The target is a ribonucleotide reductase stimulatory protein from Bacilli, or possibly one domain of it: MLVVYYSLTGNVKEFVSKLKYESLEINSTNPFKRIHRNYVLIAPTYEYEATEPMYEFIECNDIANFKGVIGSGEFNFNEDYIFTAKDISKRYNVPLLADFEKNGSANDVSKIIREIDIIATT

The binder is a nanobody of 118 residues, and it starts out like this: QVKLEESGGGLVQAGGSLRLSCAASGRTLSSFVVGWFRQTPGKERELVAAILRTGNMTHYADSVKGRFTISRDNAKSTVYLQMNSLKPEDTAVYYCAALDPTEDFDYWGPGTQVTVSS

The two are predicted to dock like this:
């Protein structure tokens, strides 16, 4: 399973380094990157404008390969916690697999590895 | 198959406006991600604007935000780039591209020159 991620402050990038999966960082200056394999997305939560590269990546790749989204929360939005990942999950009909705050805890790492392993075998 | 043709390029004074059109024949553009790219001599093509399939969401390069608007007219199988407040730095060949994620092919137009004089 490829872990695709977008990182604005470095928190998501640091979290992904703890997972030890093969990963791909979304390049905001080359939004039409094509891959030909199954992936999960780790999405930070920001204003729509700042998160556009994730939508561009999803739209330029086969939706059948998009297996799920993981949310990163960096602000207290109350009922809007991880709203970017929730929007992606609803818009593309993919499971919201997990969430974490900032660069994630050791428990978050263990949980997310289990969730990725489960989706990889289905 | 889809064939793309750009139009609306030309010479314009700084501060002026142009509207580029990308007309499709064959398939409609509603099933594609459609982008406008530009290229100046000695540089790689850069994305200027895109309109996505889902929700007609749009993306703009920082250098054109607030000045350029991408739109889609599905009835005419055409995508537009409205370019306002043009600067000499906007001088380039502008390309329309239609991207099909499931076919692993990109369709490109031949390009149209935009020249902005100071």

The site we are looking at is part helix and part loop. The target's helices contribute Glu52, Tyr55, Glu56, Glu59, Cys60, Ile63, Arg91 and Tyr92, and its loops add Thr29, Pro31, Phe32, Arg34, His36, Asn61 and Asp62.

Every structure and outcome here reflects how a prediction model sees the interface, and none comes from the lab. Numbering runs sequentially along each chain, not by an antibody scheme. All mutations are in the binder, and each mutant is built on the running best and compared with it. For now that is the starting design, which the model cannot place on the target with confidence.

We begin with Leu52Val + His59Lys + Pro101Gln, which is predicted to weaken the association with the target. The first two mutations sit in CDR2 and the third in CDR3. They shorten a hydrophobic side chain, add a positive charge and release a proline's constraint on the backbone. Without a reliable pose, we cannot say which matters.

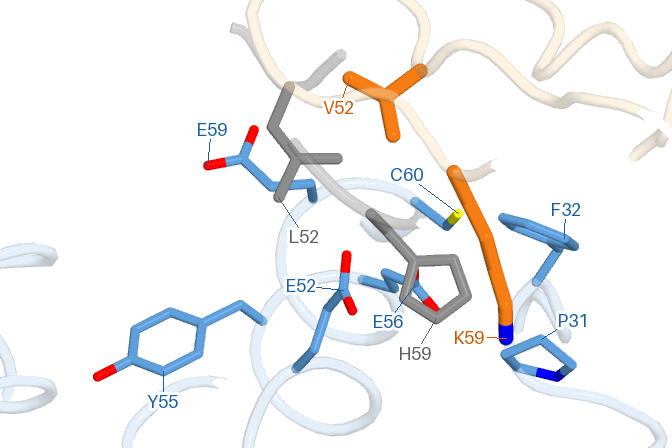
His59Lys + Leu52Val near the target's Phe32, Glu56 and Glu59, with old side chains in gray, new ones in orange and target residues in blue. Throughout, dashed lines are the polar contacts of just the one model drawn; the description keeps to bonds found in a majority of the models.

With Thr54Ser in place, the binder roughly matches the running best in the prediction. This CDR2 mutation removes a methyl group and keeps the hydroxyl. The placement remains uncertain, and we keep threonine.

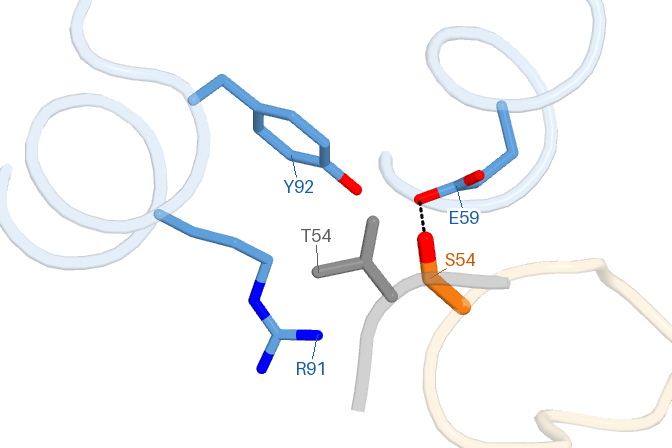
Thr54Ser, shown with the target's Glu59, Arg91 and Tyr92.

For Met57Trp + His59Ala, predicted engagement of the target is reduced. In CDR2, a flexible chain becomes a bulky ring system, while a nearby ring is cut back to a methyl. Either could be costly, but there are no dependable contacts to tell us.

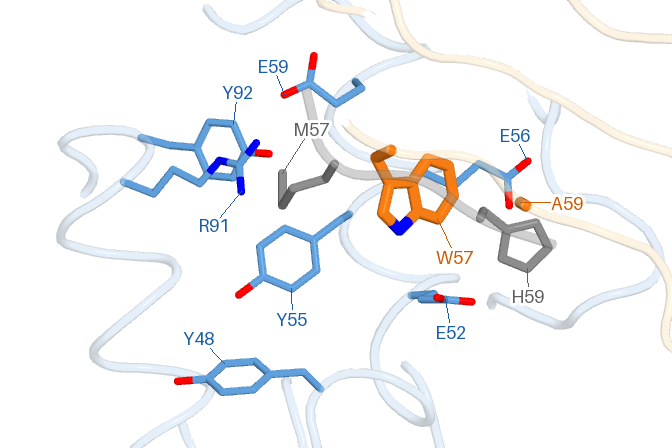
Met57Trp + His59Ala, shown with the target's Tyr48, Glu52, Tyr55 and Glu56.

With Leu99Tyr, the binder is expected to hold the target about as firmly as before. We do get contacts to look at, though. The new CDR3 tyrosine lies against the target's Arg34 and hydrogen-bonds to the backbone of its Cys60, a bond that leucine's side chain cannot make. That alone brings no clear gain, so the mutation is not kept.

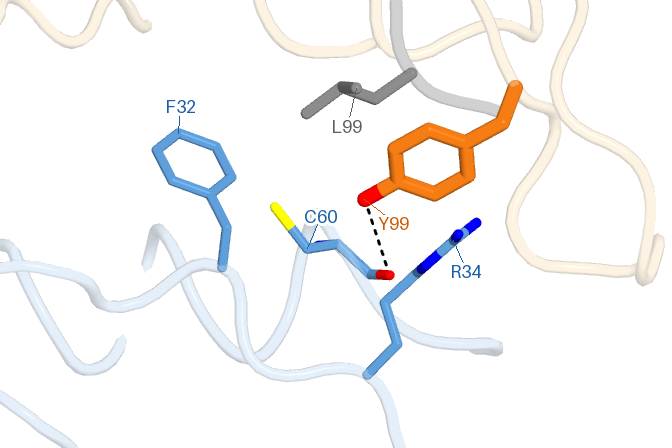
Leu99Tyr, shown with the target's Phe32, Arg34 and Cys60.

With Val33Leu + Leu52Met + Asp100Glu, the binder's predicted hold loosens. These are conservative swaps, one in each CDR, and each extends the reach of a side chain. No convincing pose emerges, and the loss belongs to the combination.

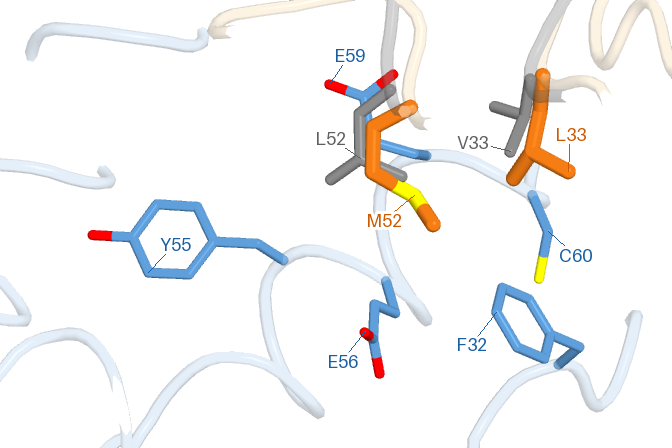
Leu52Met + Val33Leu, shown with the target's Phe32, Glu56, Glu59 and Cys60.

Arg53Gln + Thr54Ser leaves the modelled association essentially unaltered. You might expect the loss of a CDR2 arginine to hurt against so many acidic residues. But the binder is not settled on the site either way, and we see no sign that the charge was helping.

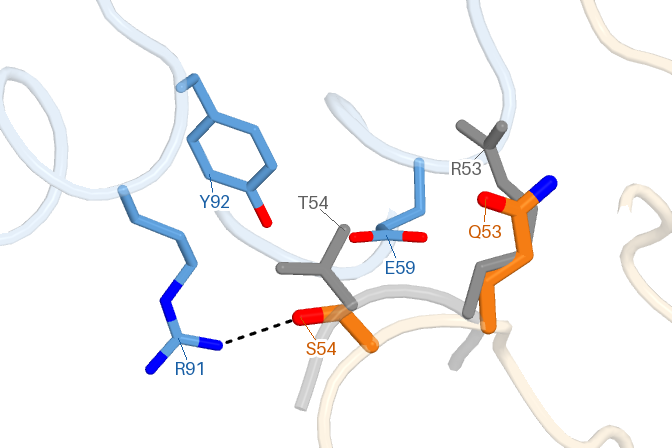
Thr54Ser + Arg53Gln, shown with the target's Glu59, Arg91 and Tyr92.

With Leu52Asp, the binder is predicted to underperform the running best. A hydrophobic side chain gives way to a short, negative one. Repulsion from the target's glutamates is plausible, as is the loss of nonpolar surface, though we have no trustworthy pose to check either against.

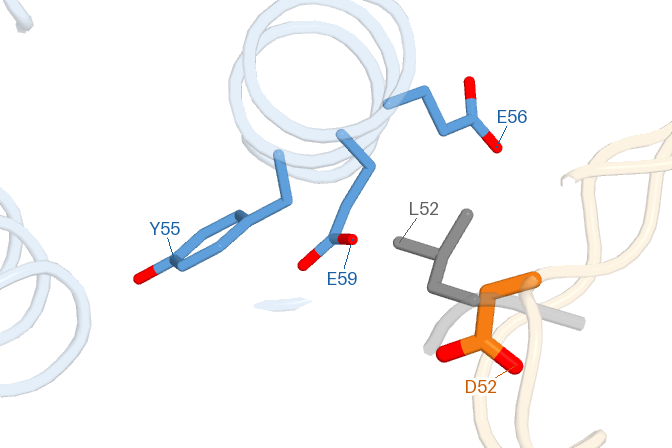
Leu52Asp, shown with the target's Tyr55, Glu56 and Glu59.

For Leu52His + Leu99Phe, computed engagement falls. Both leucines become rings, a polar one in CDR2 and a nonpolar one in CDR3. Phenylalanine lacks the hydroxyl that tyrosine offered at position 99, but with the pose unresolved and both positions changed, we cannot pin the result on that. We are still on the starting design.

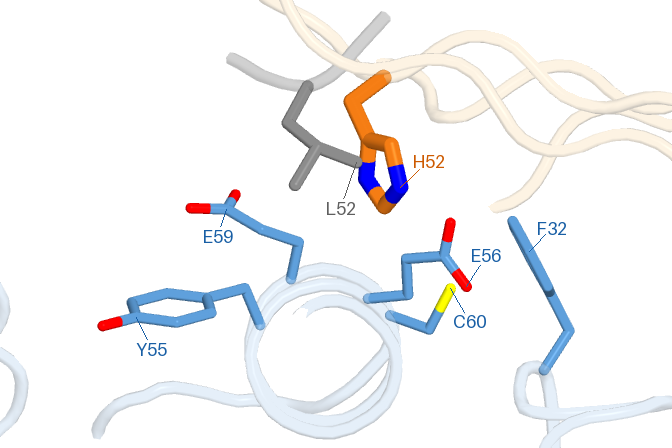
Leu52His, shown with the target's Phe32, Glu56, Glu59 and Cys60.

With Arg53Tyr + Thr54Ile + Leu99Tyr, the binder is predicted to hold the target more firmly, and this becomes the running best. It now has a defined place on the site. The binder's Tyr53 rests on the target's Glu59 and hydrogen-bonds to the backbone of the target's Asn61. Next to it, Ile54 nestles against the target's Glu59, Ile63 and Tyr92, a largely nonpolar spot that should suit isoleucine better than threonine. Tyr99 repeats its contacts with the target's Arg34 and Cys60. Since Leu99Tyr alone was neutral, the CDR2 pair probably contributes, but we cannot divide the credit.

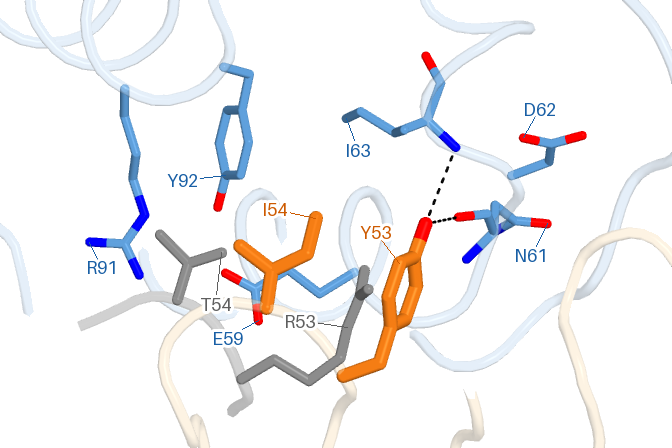
Thr54Ile + Arg53Tyr, shown with the target's Glu59, Asn61, Ile63 and Tyr92.

With Leu52Met, the modelled hold tightens, and we carry it forward. Leucine lay against the target's Glu56 and Glu59. Methionine keeps Glu59 and trades Glu56 for the target's Phe32, so its unbranched, flexible chain may simply fit this space better. Notice that the same mutation was part of an unfavorable triple mutant earlier, with different companions and a different background.

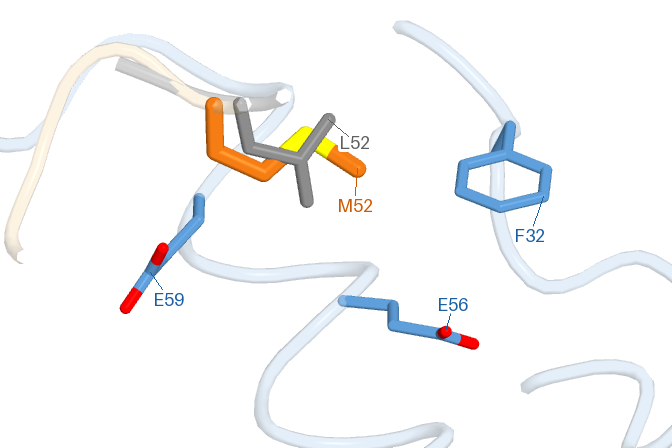
Leu52Met, shown with the target's Phe32, Glu56 and Glu59.

His59Lys greatly weakens the predicted association. The binder's histidine was leaning on the target's Phe32 and hydrogen-bonding to its Glu56. With lysine, the model can no longer place the binder reliably. A positive charge beside a glutamate looks attractive on paper, but the position seems to need the compact ring. Both earlier mutants that replaced this histidine also fared worse, which fits that reading.

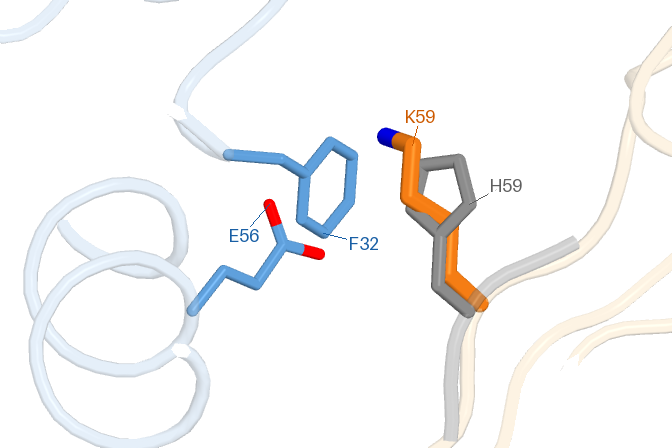
His59Lys, shown with the target's Phe32 and Glu56.

With Gly55Thr, the binder is predicted to outperform the running best by a wide margin, and it takes over. This CDR2 glycine had no steady contact. Threonine hydrogen-bonds to the target's Glu59 through both its backbone and its side chain, and the backbones of the binder's Tyr53 and Ile54 now bond to that glutamate too.

There is some give and take. The binder's Met52 moves from the target's Phe32 to its Glu56, and Tyr53 gives up its bonds to the backbone of the target's Asn61 and Ile63. The likely explanation for the gain is that the loop now cradles the carboxylate of Glu59, surrounding its negative charge with hydrogen-bond donors.

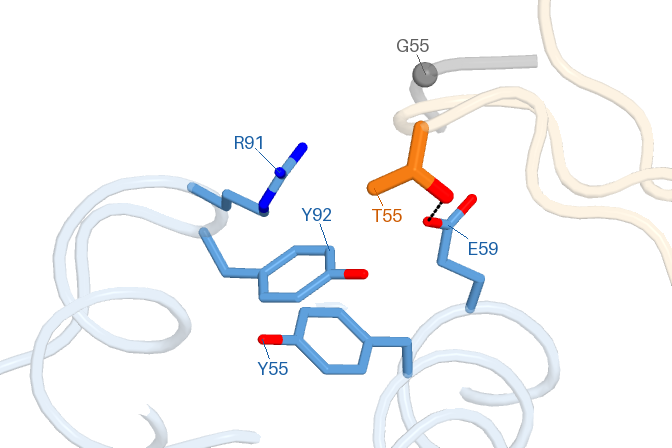
Gly55Thr, shown with the target's Tyr55, Glu59, Arg91 and Tyr92.

For Pro101Lys, predicted engagement drops sharply. The contacts do not explain it: lysine touches the target's Cys60 and Asn61 just as proline did, and the binder's Val33 even picks up the target's Glu59. Perhaps proline's ring holds CDR3 in a useful shape, which neither lysine nor the earlier glutamine could do.

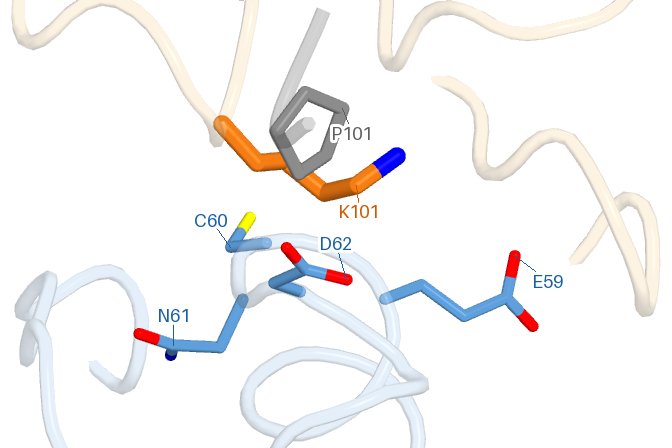
Pro101Lys, shown with the target's Glu59, Cys60, Asn61 and Asp62.

With Met52Leu + Tyr53Phe + Asp104Gly, the binder is expected to hold the target less firmly. Leu52 keeps methionine's partners and adds the target's Tyr55. Phe53 retains the backbone bond to the target's Glu59 but no longer lies against it. In CDR3, Asp104 had touched and hydrogen-bonded to the target's His36, and glycine offers nothing in its place. Elsewhere, the binder's Met57 loses the target's Glu52, while Val33 gains the target's Glu59. Any of the mutations could contribute, and we keep none.

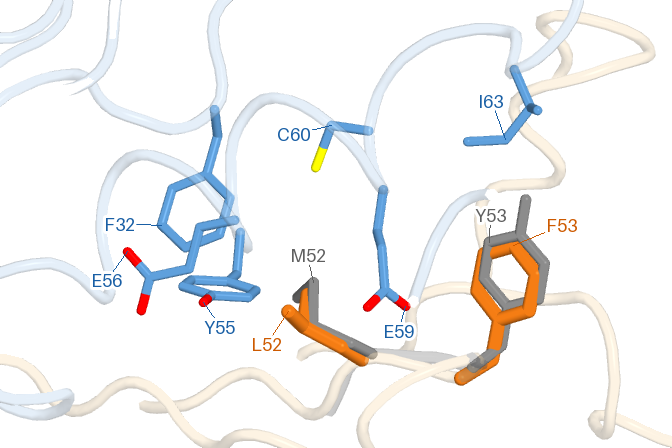
Met52Leu + Tyr53Phe, shown with the target's Tyr55, Glu56, Glu59 and Ile63.

With Thr55Ser, the predicted hold is about unchanged. Serine preserves the backbone and side-chain hydrogen bonds to the target's Glu59 and touches its Arg91, while the binder's Thr102 settles against the target's Asp62. This suggests that the hydroxyl is what counts at position 55 and the methyl is optional. Threonine stays.

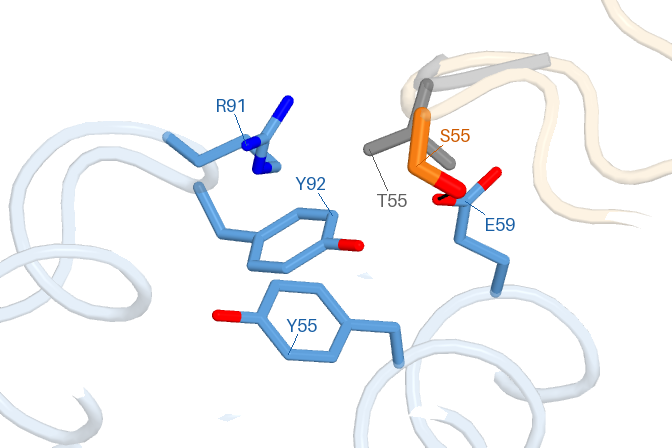
Thr55Ser, shown with the target's Tyr55, Glu59, Arg91 and Tyr92.

Val33Lys severely weakens the computed association. This CDR1 valine sits against the target's Cys60, and lysine keeps that contact while reaching the target's Phe32 as well. So an added contact need not be a benefit. A long, charged side chain is probably a poor fit between these nonpolar neighbors.

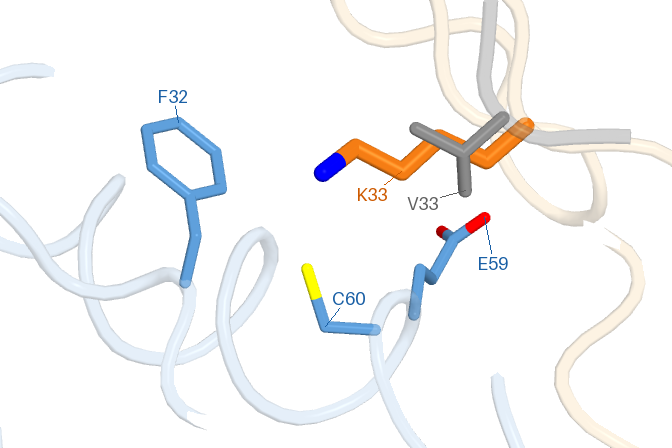
Val33Lys, shown with the target's Phe32, Glu59 and Cys60.

With Met57Ile + Thr102Val, the binder outperforms the running best in the prediction, and both mutations are carried forward. Met57 lay against the target's Tyr48, Glu52 and Tyr55. Isoleucine exchanges Tyr48 for the target's Glu56, which the binder's His59 stops leaning on. In CDR3, valine only grazes the target's Asp62, as threonine did. The visible change is around position 57, where a stiffer, branched side chain may sit well on the helix, but neither mutation was tested alone.

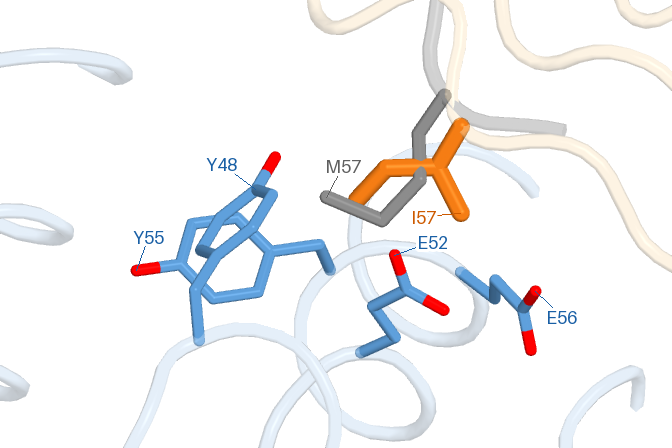
Met57Ile, shown with the target's Tyr48, Glu52, Tyr55 and Glu56.

For Val33Tyr, modelled engagement is greatly reduced. Tyrosine reaches the target's Phe32 but loses valine's contact with its Cys60, while the binder's His59 comes back against the target's Glu56. Tyrosine is uncharged, so charge cannot be the whole story at position 33. Size fits better, since lysine, tyrosine and the leucine in the earlier triple mutant are all larger than valine.

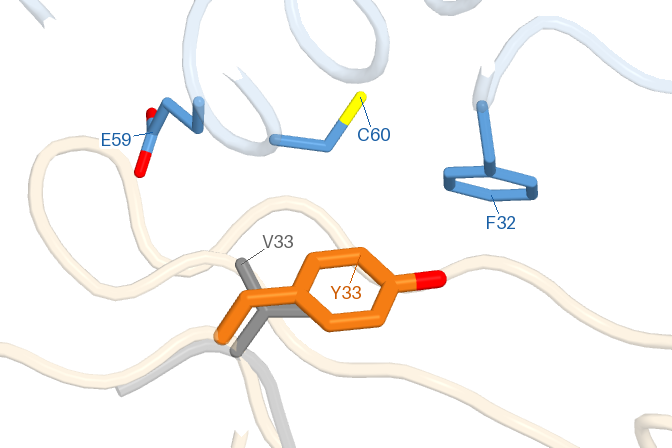
Val33Tyr, shown with the target's Phe32, Glu59 and Cys60.

With Tyr53Val, the binder is predicted to hold the target far less firmly. Tyrosine lay across the target's Glu59 and bonded to it through the backbone, and with valine the pose becomes uncertain altogether. Valine has the same backbone donor, so the side chain evidently matters. Phenylalanine kept that bond in an earlier mutant, which suggests that an aromatic ring helps seat the loop.

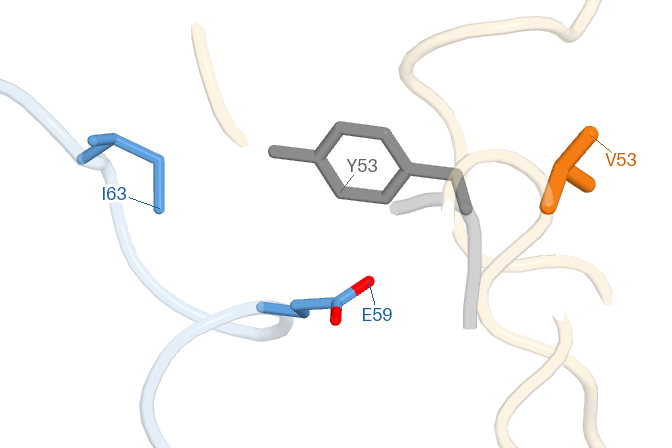
Tyr53Val, laid onto the earlier design's pose and shown with the target's Glu59 and Ile63.

That leaves us with the overall best, Leu52Met + Arg53Tyr + Thr54Ile + Gly55Thr + Met57Ile + Leu99Tyr + Thr102Val. It is predicted to bind far better than the starting design, with a confidently modelled interface.

Here is its sequence: QVKLEESGGGLVQAGGSLRLSCAASGRTLSSFVVGWFRQTPGKERELVAAIMYITNITHYADSVKGRFTISRDNAKSTVYLQMNSLKPEDTAVYYCAAYDPVEDFDYWGPGTQVTVSS

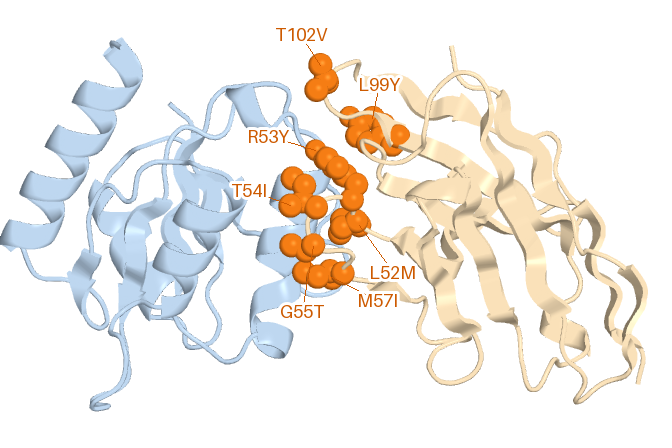
The whole final complex, with the target in pale blue, the binder in pale orange and the side chains that differ from the start as orange spheres.

So what does this target want? Above all, the predictions favor a CDR2 that wraps the target's Glu59 in hydrogen bonds from the backbone of binder positions 53 to 55. That goes with tyrosine at 53, a hydrophobic isoleucine at 54 against the target's Ile63 and Tyr92, and a small hydroxyl side chain, threonine or serine, at 55. Alongside, they favor methionine at 52 and, less certainly, isoleucine at 57, both lying on the acidic helix.

Around that center, the favored binder keeps a small valine at 33 against the target's Cys60, and histidine at 59 against the target's Phe32, which the framework's Leu47 also touches. In CDR3, Tyr99 lies on the target's Arg34 and Cys60, and Pro101 on its Cys60 and Asn61. The binder's Asp104 hydrogen-bonds to the target's His36, and Asp106 forms a salt bridge with its Arg34, though neither aspartate was tested on its own.

The predictions argue against bulk at binder position 33, aspartate at 52 and valine at 53. They also argue against answering this acidic site with lysine, which was strongly unfavorable at 33, 59 and 101. What they favor is side chains that fit closely and neutral hydrogen-bond donors aimed at the target's Glu59.